# Side-chain chemistry at a nanobody interface with a C2 domain

The site on this C2 domain-containing protein from Trichonephila posed a problem of mixed chemistry. Aromatic rings lay among acidic and basic side chains, so a binder had to cover nonpolar surface while accommodating the charges beside it. All structures and changes in binding described here came from computational modelling of the interface, not from measurement.

Target sequence: MGRIFFVVYYENQEEKLHLFIKEVAFIQGRTGVTKIRNPFIRIYLLPQGKIFATTKVHFETLSPEYNEKFSEKILYHELEKTFLRFLLCDKMDDETYVSFGHVTVPLTEKNMRRNKMTWRDFERH

Starting nanobody (VHH): QVQLQESGGGLVQAGGSLRLSCAVSGITISDFNMYWYRQAPGKQRELVAIIPDDGPPAYADSAKGRFTISRDNTKNTVYLQMDNLKPEDTAVYYCNAGLYLDNYWGQGTQVTVSS

Folding the sequences together gives this model.
Amino acid sequence: MGRIFFVVYYENQEEKLHLFIKEVAFIQGRTGVTKIRNPFIRIYLLPQGKIFATTKVHFETLSPEYNEKFSEKILYHELEKTFLRFLLCDKMDDETYVSFGHVTVPLTEKNMRRNKMTWRDFERH
Amino acid sequence: QVQLQESGGGLVQAGGSLRLSCAVSGITISDFNMYWYRQAPGKQRELVAIIPDDGPPAYADSAKGRFTISRDNTKNTVYLQMDNLKPEDTAVYYCNAGLYLDNYWGQGTQVTVSS
Repeated sequence: MGRIFFVVYYENQEEKLHLFIKEVAFIQGRTGVTKIRNPFIRIYLLPQGKIFATTKVHFETLSPEYNEKFSEKILYHELEKTFLRFLLCDKMDDETYVSFGHVTVPLTEKNMRRNKMTWRDFERH
Repeated sequence: QVQLQESGGGLVQAGGSLRLSCAVSGITISDFNMYWYRQAPGKQRELVAIIPDDGPPAYADSAKGRFTISRDNTKNTVYLQMDNLKPEDTAVYYCNAGLYLDNYWGQGTQVTVSS
């Protein structure tokens, strides 16, 4: 469905969760006539349901390189119960969008290493 | 200084095979996600294969089942085995090493597949 590459880490001094979205590789194209997509990612914090960030839209690609950084304040003790949820979205010609894939990442120390590019495969909805 | 040098390209008949190599110096490839891209004349560069430093490879649909990316960390070298080649595979193939803030490219090797 597509593989997301990202870095996520927590900064204790400023109490911030940092997220760097590098790229998504090999997105599955649209079924039907046109195979290409206009992909972007919506990122949520769960279980709160709060939107954390939205990437820019890349047009006519199945392997977008975002290179985007995001940060938000979050208390350290809340991290143990928090998940990042990535929604893989496609911007349509009429300016609407559809979500076609997802992946949820627990914010554990294993997954939050400042110098380590993490990857996950998107799951179909 | 970081250098990536591709080799193994050439002229081959359709249905044939080539093995591309990317010899890397100046960095340790085991720390990097390694990539193969290609660019045909008049077309945009496209990603063909990825091998992450700690996970399984992934491929473009056009390459699945025919191409295999691999690495030999002891030789600091990345490979692309290309089987059942088609004229559509004709392109310059580039090796790439990317991490969070670092992004290094090779010079490319020409692959030409005749019908």

Residues were numbered sequentially along each chain, without an antibody numbering scheme. Substitutions were all in the binder, and each round started from the running best.

Initially, the binder's N33 and Y35 in CDR1 met target F5 and E23, respectively. CDR2 spread over target R3, F5, F26, K116 and W119, with framework residues L47 and A60 also covering F26. In CDR3, Y100 rested against target F20.

## CDR contacts with the target's strands

In round 1, the variant with Y to R at position 35, I to F at 50 and D to W at 54 was predicted to be a far weaker binder than the starting design. Y35 had hydrogen-bonded to target E23, I50 had covered F5 and F26, and D54 had engaged K116 and W119. The variant could not be placed reliably, so crowding by the new rings was only a possible explanation.

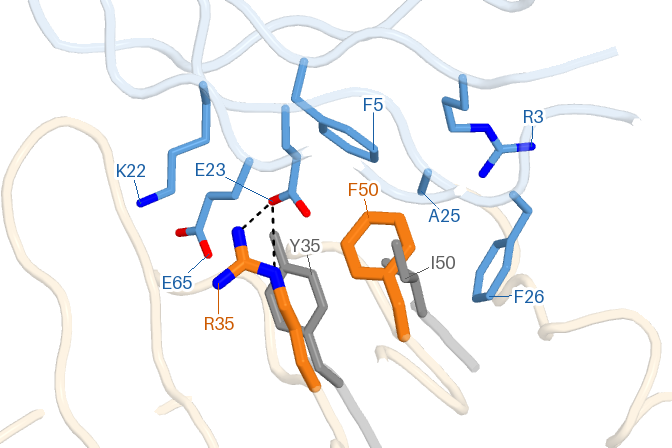
I to F at 50 and Y to R at 35 near target F5, E23 and F26, with old side chains gray, new ones orange and target residues blue. In every panel, a dashed line is a polar contact in that particular model; only those that persist from model to model count as bonds in the text.

For round 2, Y to F at positions 59 (CDR2) and 100, the predicted outcome was a loss of affinity. Y59 had only grazed target F26, while Y100 had packed against F20. Each ring lost just its hydroxyl, and the uncertain model left the cause open.

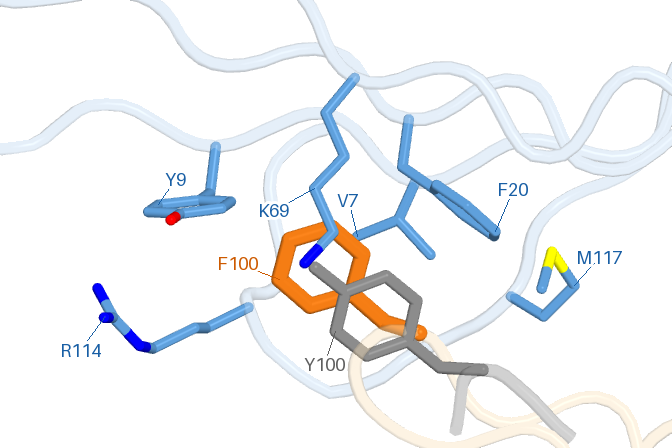
Y to F at 100 near target V7, Y9 and F20.

The round 3 variant, with P to L at position 52 and P to R at 57, was expected to bind the target much worse. P52 had sat against target F5 and W119, and P57 had skirted R3. No dependable arrangement emerged, although leucine may have been too bulky, or arginine repelled by R3.

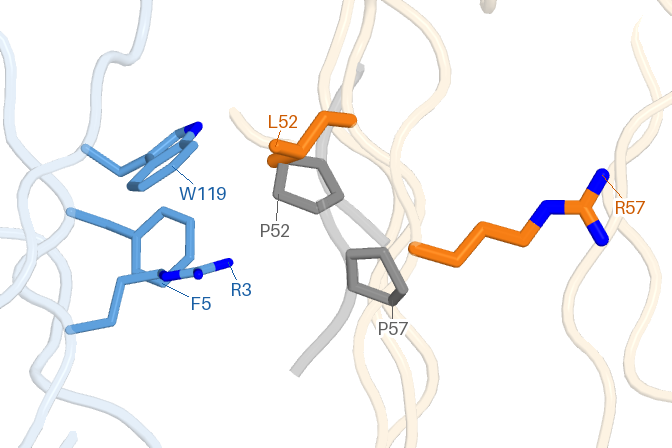
P to L at 52 and P to R at 57 near target R3, F5 and W119.

With P to N at position 52, D to R at 53 and Y to F at 59 in round 4, modelled binding fell sharply. The new contacts were unresolved. Plausibly, reversing the charge of D53 turned its salt bridge with target K116 into a repulsion, while asparagine suited the aromatic neighbours of position 52 poorly.

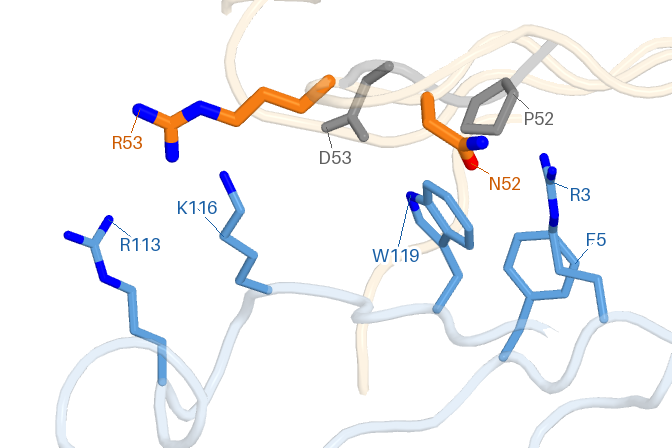
P to N at 52 and D to R at 53 near target F5, K116 and W119.

Round 5 combined Y to V at position 35, D to V at 53 and Y to R at 100, giving a much weaker predicted binder. Valine could reproduce neither the hydrogen bond to target E23 nor the salt bridge to K116, and arginine brought charge where a ring had met F20. Without a trustworthy structure, these liabilities could not be separated.

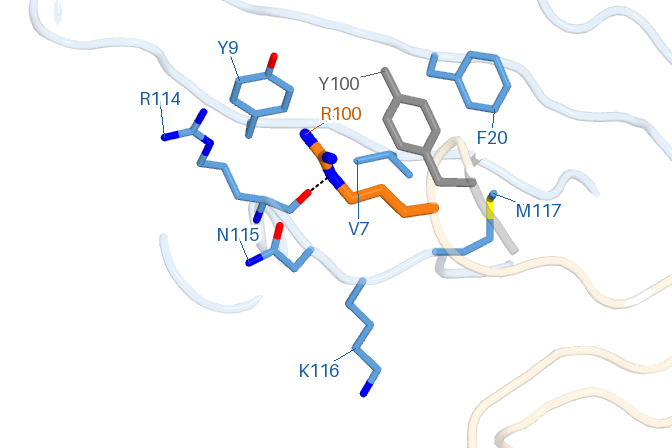
Y to R at 100 near target V7, F20 and R114.

## The R3 and F26 edge and the F20 patch

For round 6, Y to R at position 35, D to Y at 53 and A to Q at 58, the prediction was essentially no change in affinity. R35 formed a salt bridge with target E23 but approached the like charge of K22. Y53 replaced the salt bridge to target K116 with a hydrogen bond and packing, and bonded to the M117 backbone. Q58 kept alanine's contact with target F26 and added a hydrogen bond to R3. Gains and costs may have cancelled, and the starting design was retained.

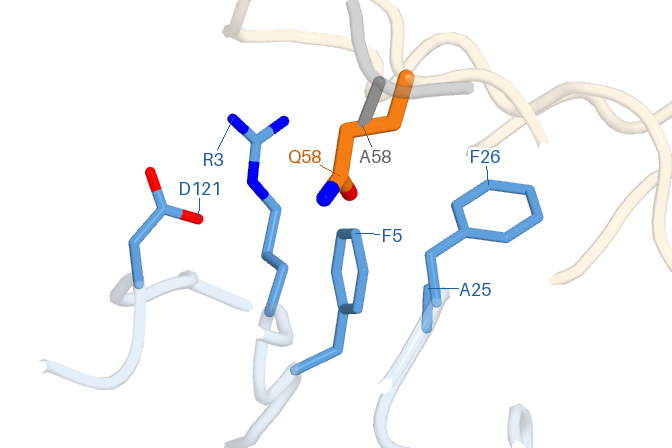
A to Q at 58 near target R3 and F26.

The round 7 variant, with P to S at position 56, A to T at 58 and Y to H at 100, was predicted to bind the target better. S56 kept the backbone hydrogen bond to target R3 but gave up packing on W119, while T58 reached R3 as well as F26. H100 left target F20 for V7 and made a backbone hydrogen bond to K22, as binder L101 settled against F20 and N67. This broader coverage probably helped, and all three substitutions were carried forward.

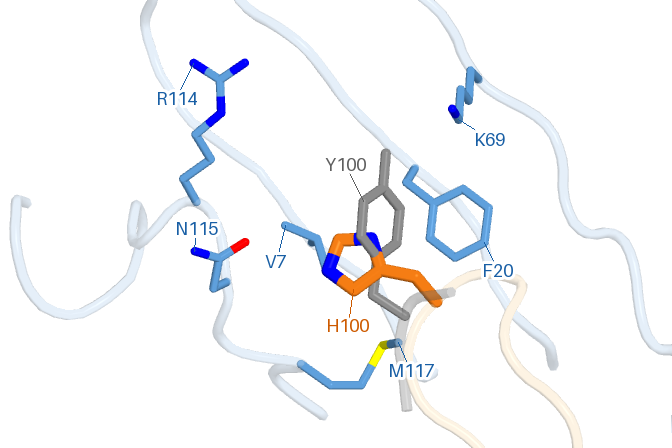
Y to H at 100 near target V7 and F20.

With P to A at position 57 and H to Y at 100 in round 8, computed binding improved. Alanine, like proline, hardly met target R3. The restored tyrosine lost the backbone bond to target K22 but spanned V7, F20 and K69. Its larger ring may have covered this patch better, though a freer CDR2 backbone could also have contributed. This variant became the running best.

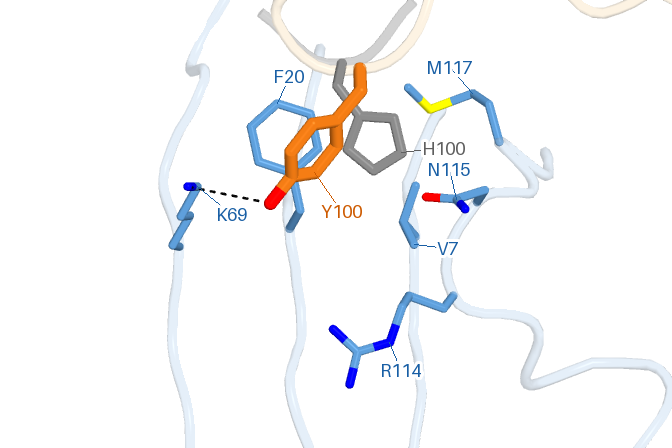
H to Y at 100 near target V7, F20 and K69.

In round 9, D to Y at position 54 and T to D at 58 gave a far weaker predicted binder than the running best. Y54 still lay against target W119, but now hydrogen-bonded through backbone. D58 kept threonine's packing while approaching target D121, a likely repulsion. Binder P52 also lost target F5, and S56 lost the W119 contact it had regained.

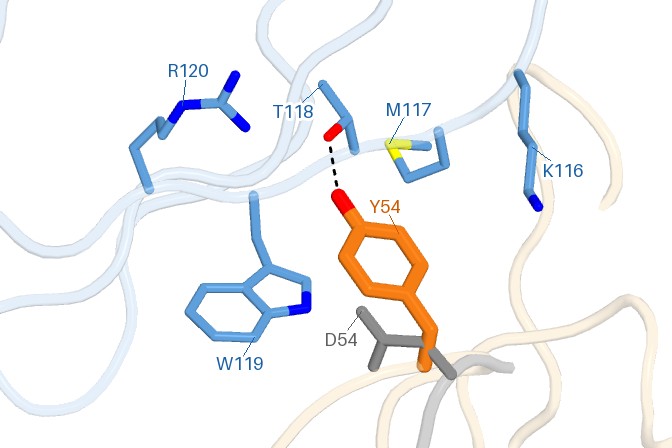
D to Y at 54 near target K116 and W119.

## Around target E23 and K116

For round 10, Y to W at position 35 and Y to F at 100, the predicted outcome was a large loss of affinity. W35 still hydrogen-bonded to target E23 and now pressed on F5 and K22, while F100 exchanged F20 and K69 for Y9 and N115. Binder P52, D54 and S56 all lost contacts, suggesting that the new rings disturbed the seating of CDR2.

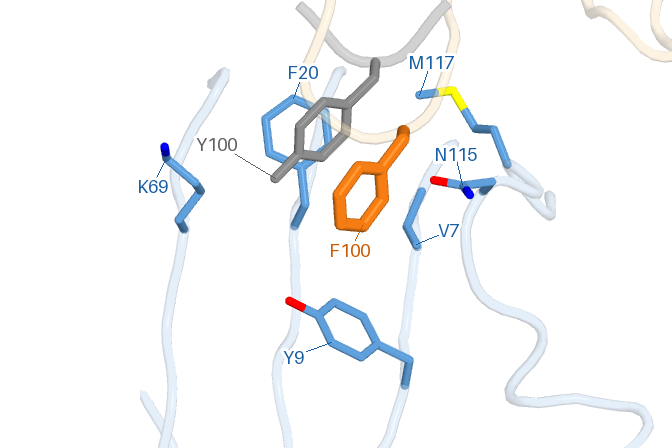
Y to F at 100 near target V7, Y9, F20 and N115.

The round 11 variant, with Y to E at position 35, D to S at 53 and Y to L at 100, was expected to bind far worse. Its placement was uncertain, but glutamate presumably faced the like charge of target E23. Serine could not form the K116 salt bridge, and leucine removed the ring from the F20 patch.

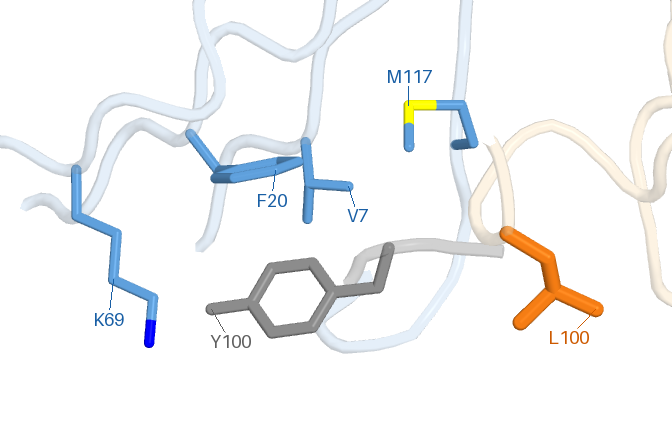
Y to L at 100, overlaid on the earlier design's pose, near target V7, F20 and K69.

With N to Y at position 33, T to K at 58 and L to Y at 101 in round 12, modelled binding dropped steeply. The original residues had touched target F5, R3 with F26, and F20 with K69, respectively. No credible structure resulted, but every replacement was larger, and lysine may have been repelled by R3.

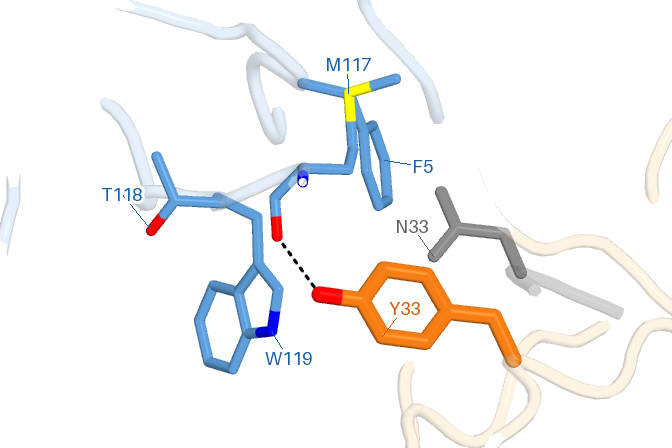
N to Y at 33 near target F5 and W119.

## The F5 and W119 face and the neighbouring loop

In round 13, the variant with P to A at position 52, L to N at 99 and Y to H at 100 was a stronger predicted binder than the running best. A52 largely withdrew from target F5 and W119, and N99 was as peripheral as leucine had been. H100 kept target V7 and F20, lost K69 and gained a hydrogen bond to N115, while binder S56 now bonded to R3 through its side chain. These polar contacts may have outweighed the lost packing, and all three substitutions were kept.

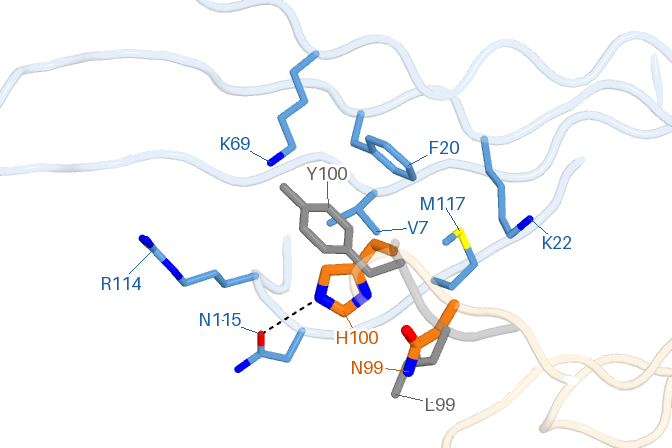
Y to H at 100 and L to N at 99 near target V7, F20, K22 and N115.

For round 14, Y to F at position 35, Y to H at 59 and N to Y at 103 (CDR3), the prediction was a large loss of affinity. Lacking the hydroxyl, F35 lost its hydrogen bond to target E23 and lay against F5 and K22. H59 stayed marginal, while Y103 gained target F20 and N67. Binder Y37 took over the E23 bond, but this apparently did not offset CDR2 contacts lost at W119 and R3.

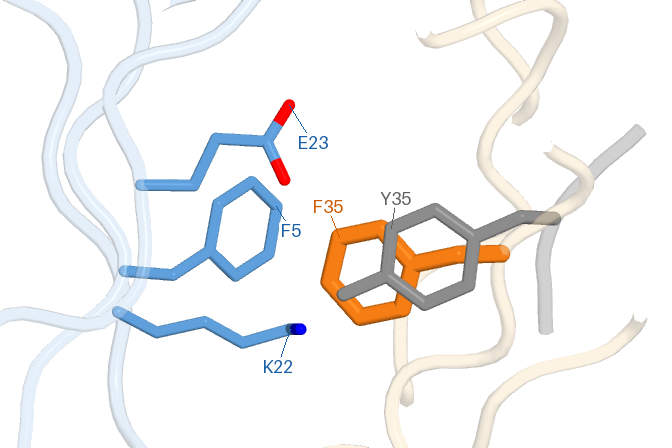
Y to F at 35 near target F5, K22 and E23.

The round 15 variant, with I to F at position 50, D to E at 54 and N to K at 99, was predicted to bind much worse. F50 reached target W119 as well as F5, and K99 bonded backbone to backbone with M117. However, the binder shifted, E54 lost aspartate's hydrogen bond to target W119, and Y35 left E23. The added bulk seemed to displace established contacts.

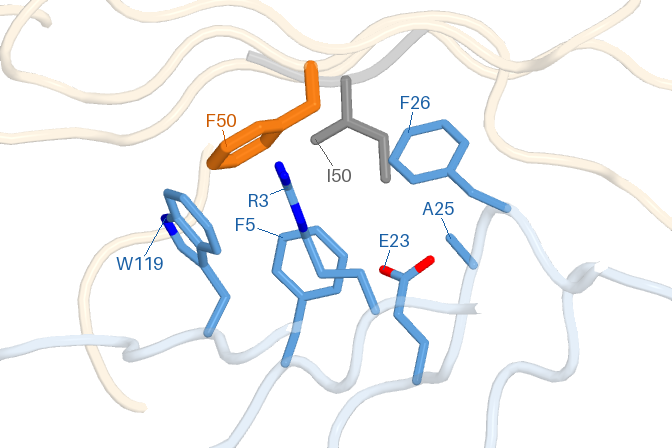
I to F at 50 near target F5, F26 and W119.

With I to G at position 50 and S to T at 56 in round 16, computed binding weakened greatly. Glycine removed the side chain covering target F5, and threonine added a branch where serine had met R3 and W119. Either could have been responsible, as the interface was not reliably modelled.

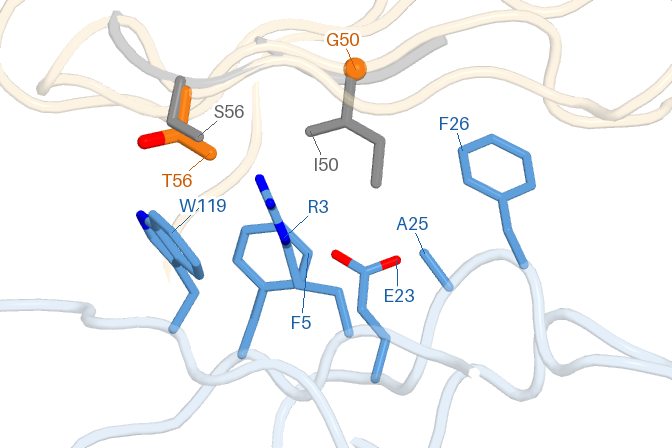
I to G at 50 and S to T at 56, overlaid on the earlier design's pose, near target R3, F5 and W119.

In round 17, Y to E at position 35, D to Q at 53 and N to Y at 99 gave a far weaker predicted binder. The geometry remained doubtful. Glutamate again risked repelling target E23, glutamine lacked the charge that paired with K116, and tyrosine added bulk where asparagine had just brushed K22 and M117.

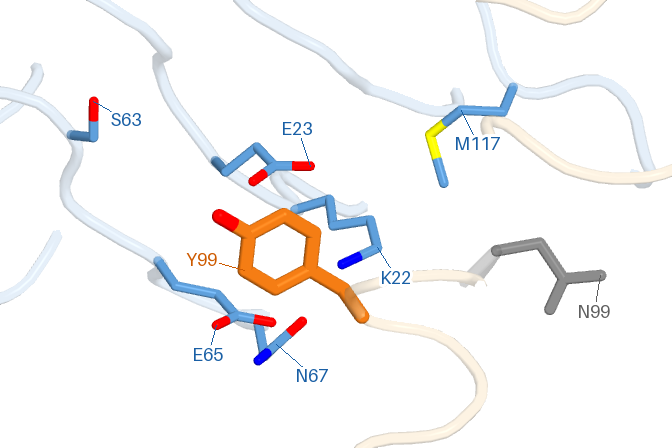
N to Y at 99, overlaid on the earlier design's pose, near target K22, E23 and M117.

## The interface as a whole

The best design came from round 13 and carried A52, S56, A57, T58, N99 and H100. It had a confidently modelled interface and was predicted to bind far better than the starting nanobody.

Final sequence: QVQLQESGGGLVQAGGSLRLSCAVSGITISDFNMYWYRQAPGKQRELVAIIADDGSATYADSAKGRFTISRDNTKNTVYLQMDNLKPEDTAVYYCNAGNHLDNYWGQGTQVTVSS

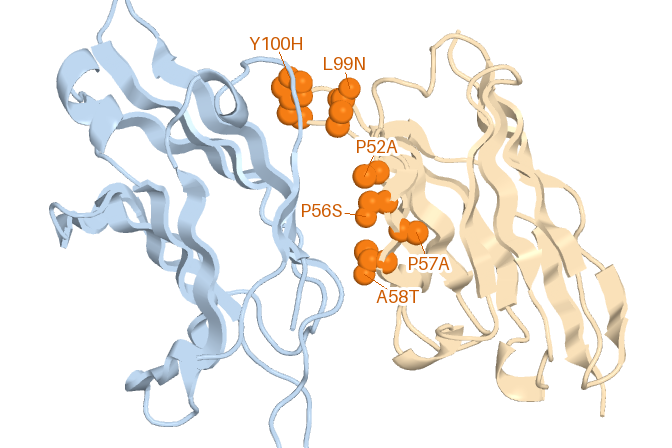
The final complex, with the target pale blue, the binder pale orange and side chains that differ from the start as orange spheres.

Because substitutions always came in groups, preferences at single positions remained inferences. The predictions favored a compact CDR2, with isoleucine at 50 against target F5, aspartate at 53 for K116 and aspartate at 54 for W119. Small hydroxyl-bearing residues at 56 and 58 suited target R3, and small residues suited 52 and 57. Binder N33 completed the cover of F5, and L47, T58 and A60 that of F26.

Position 35 was best served by tyrosine bonding to target E23, although arginine there and tyrosine at 53 were tolerated in one combination. Position 100 favored a polar ring over target V7 and F20, histidine or tyrosine depending on the accompanying residues. The predictions argued against acid at 35 beside target E23, positive charge at 53 beside K116, either charge at 58, glycine at 50, and added bulk at 50, 52 or 54.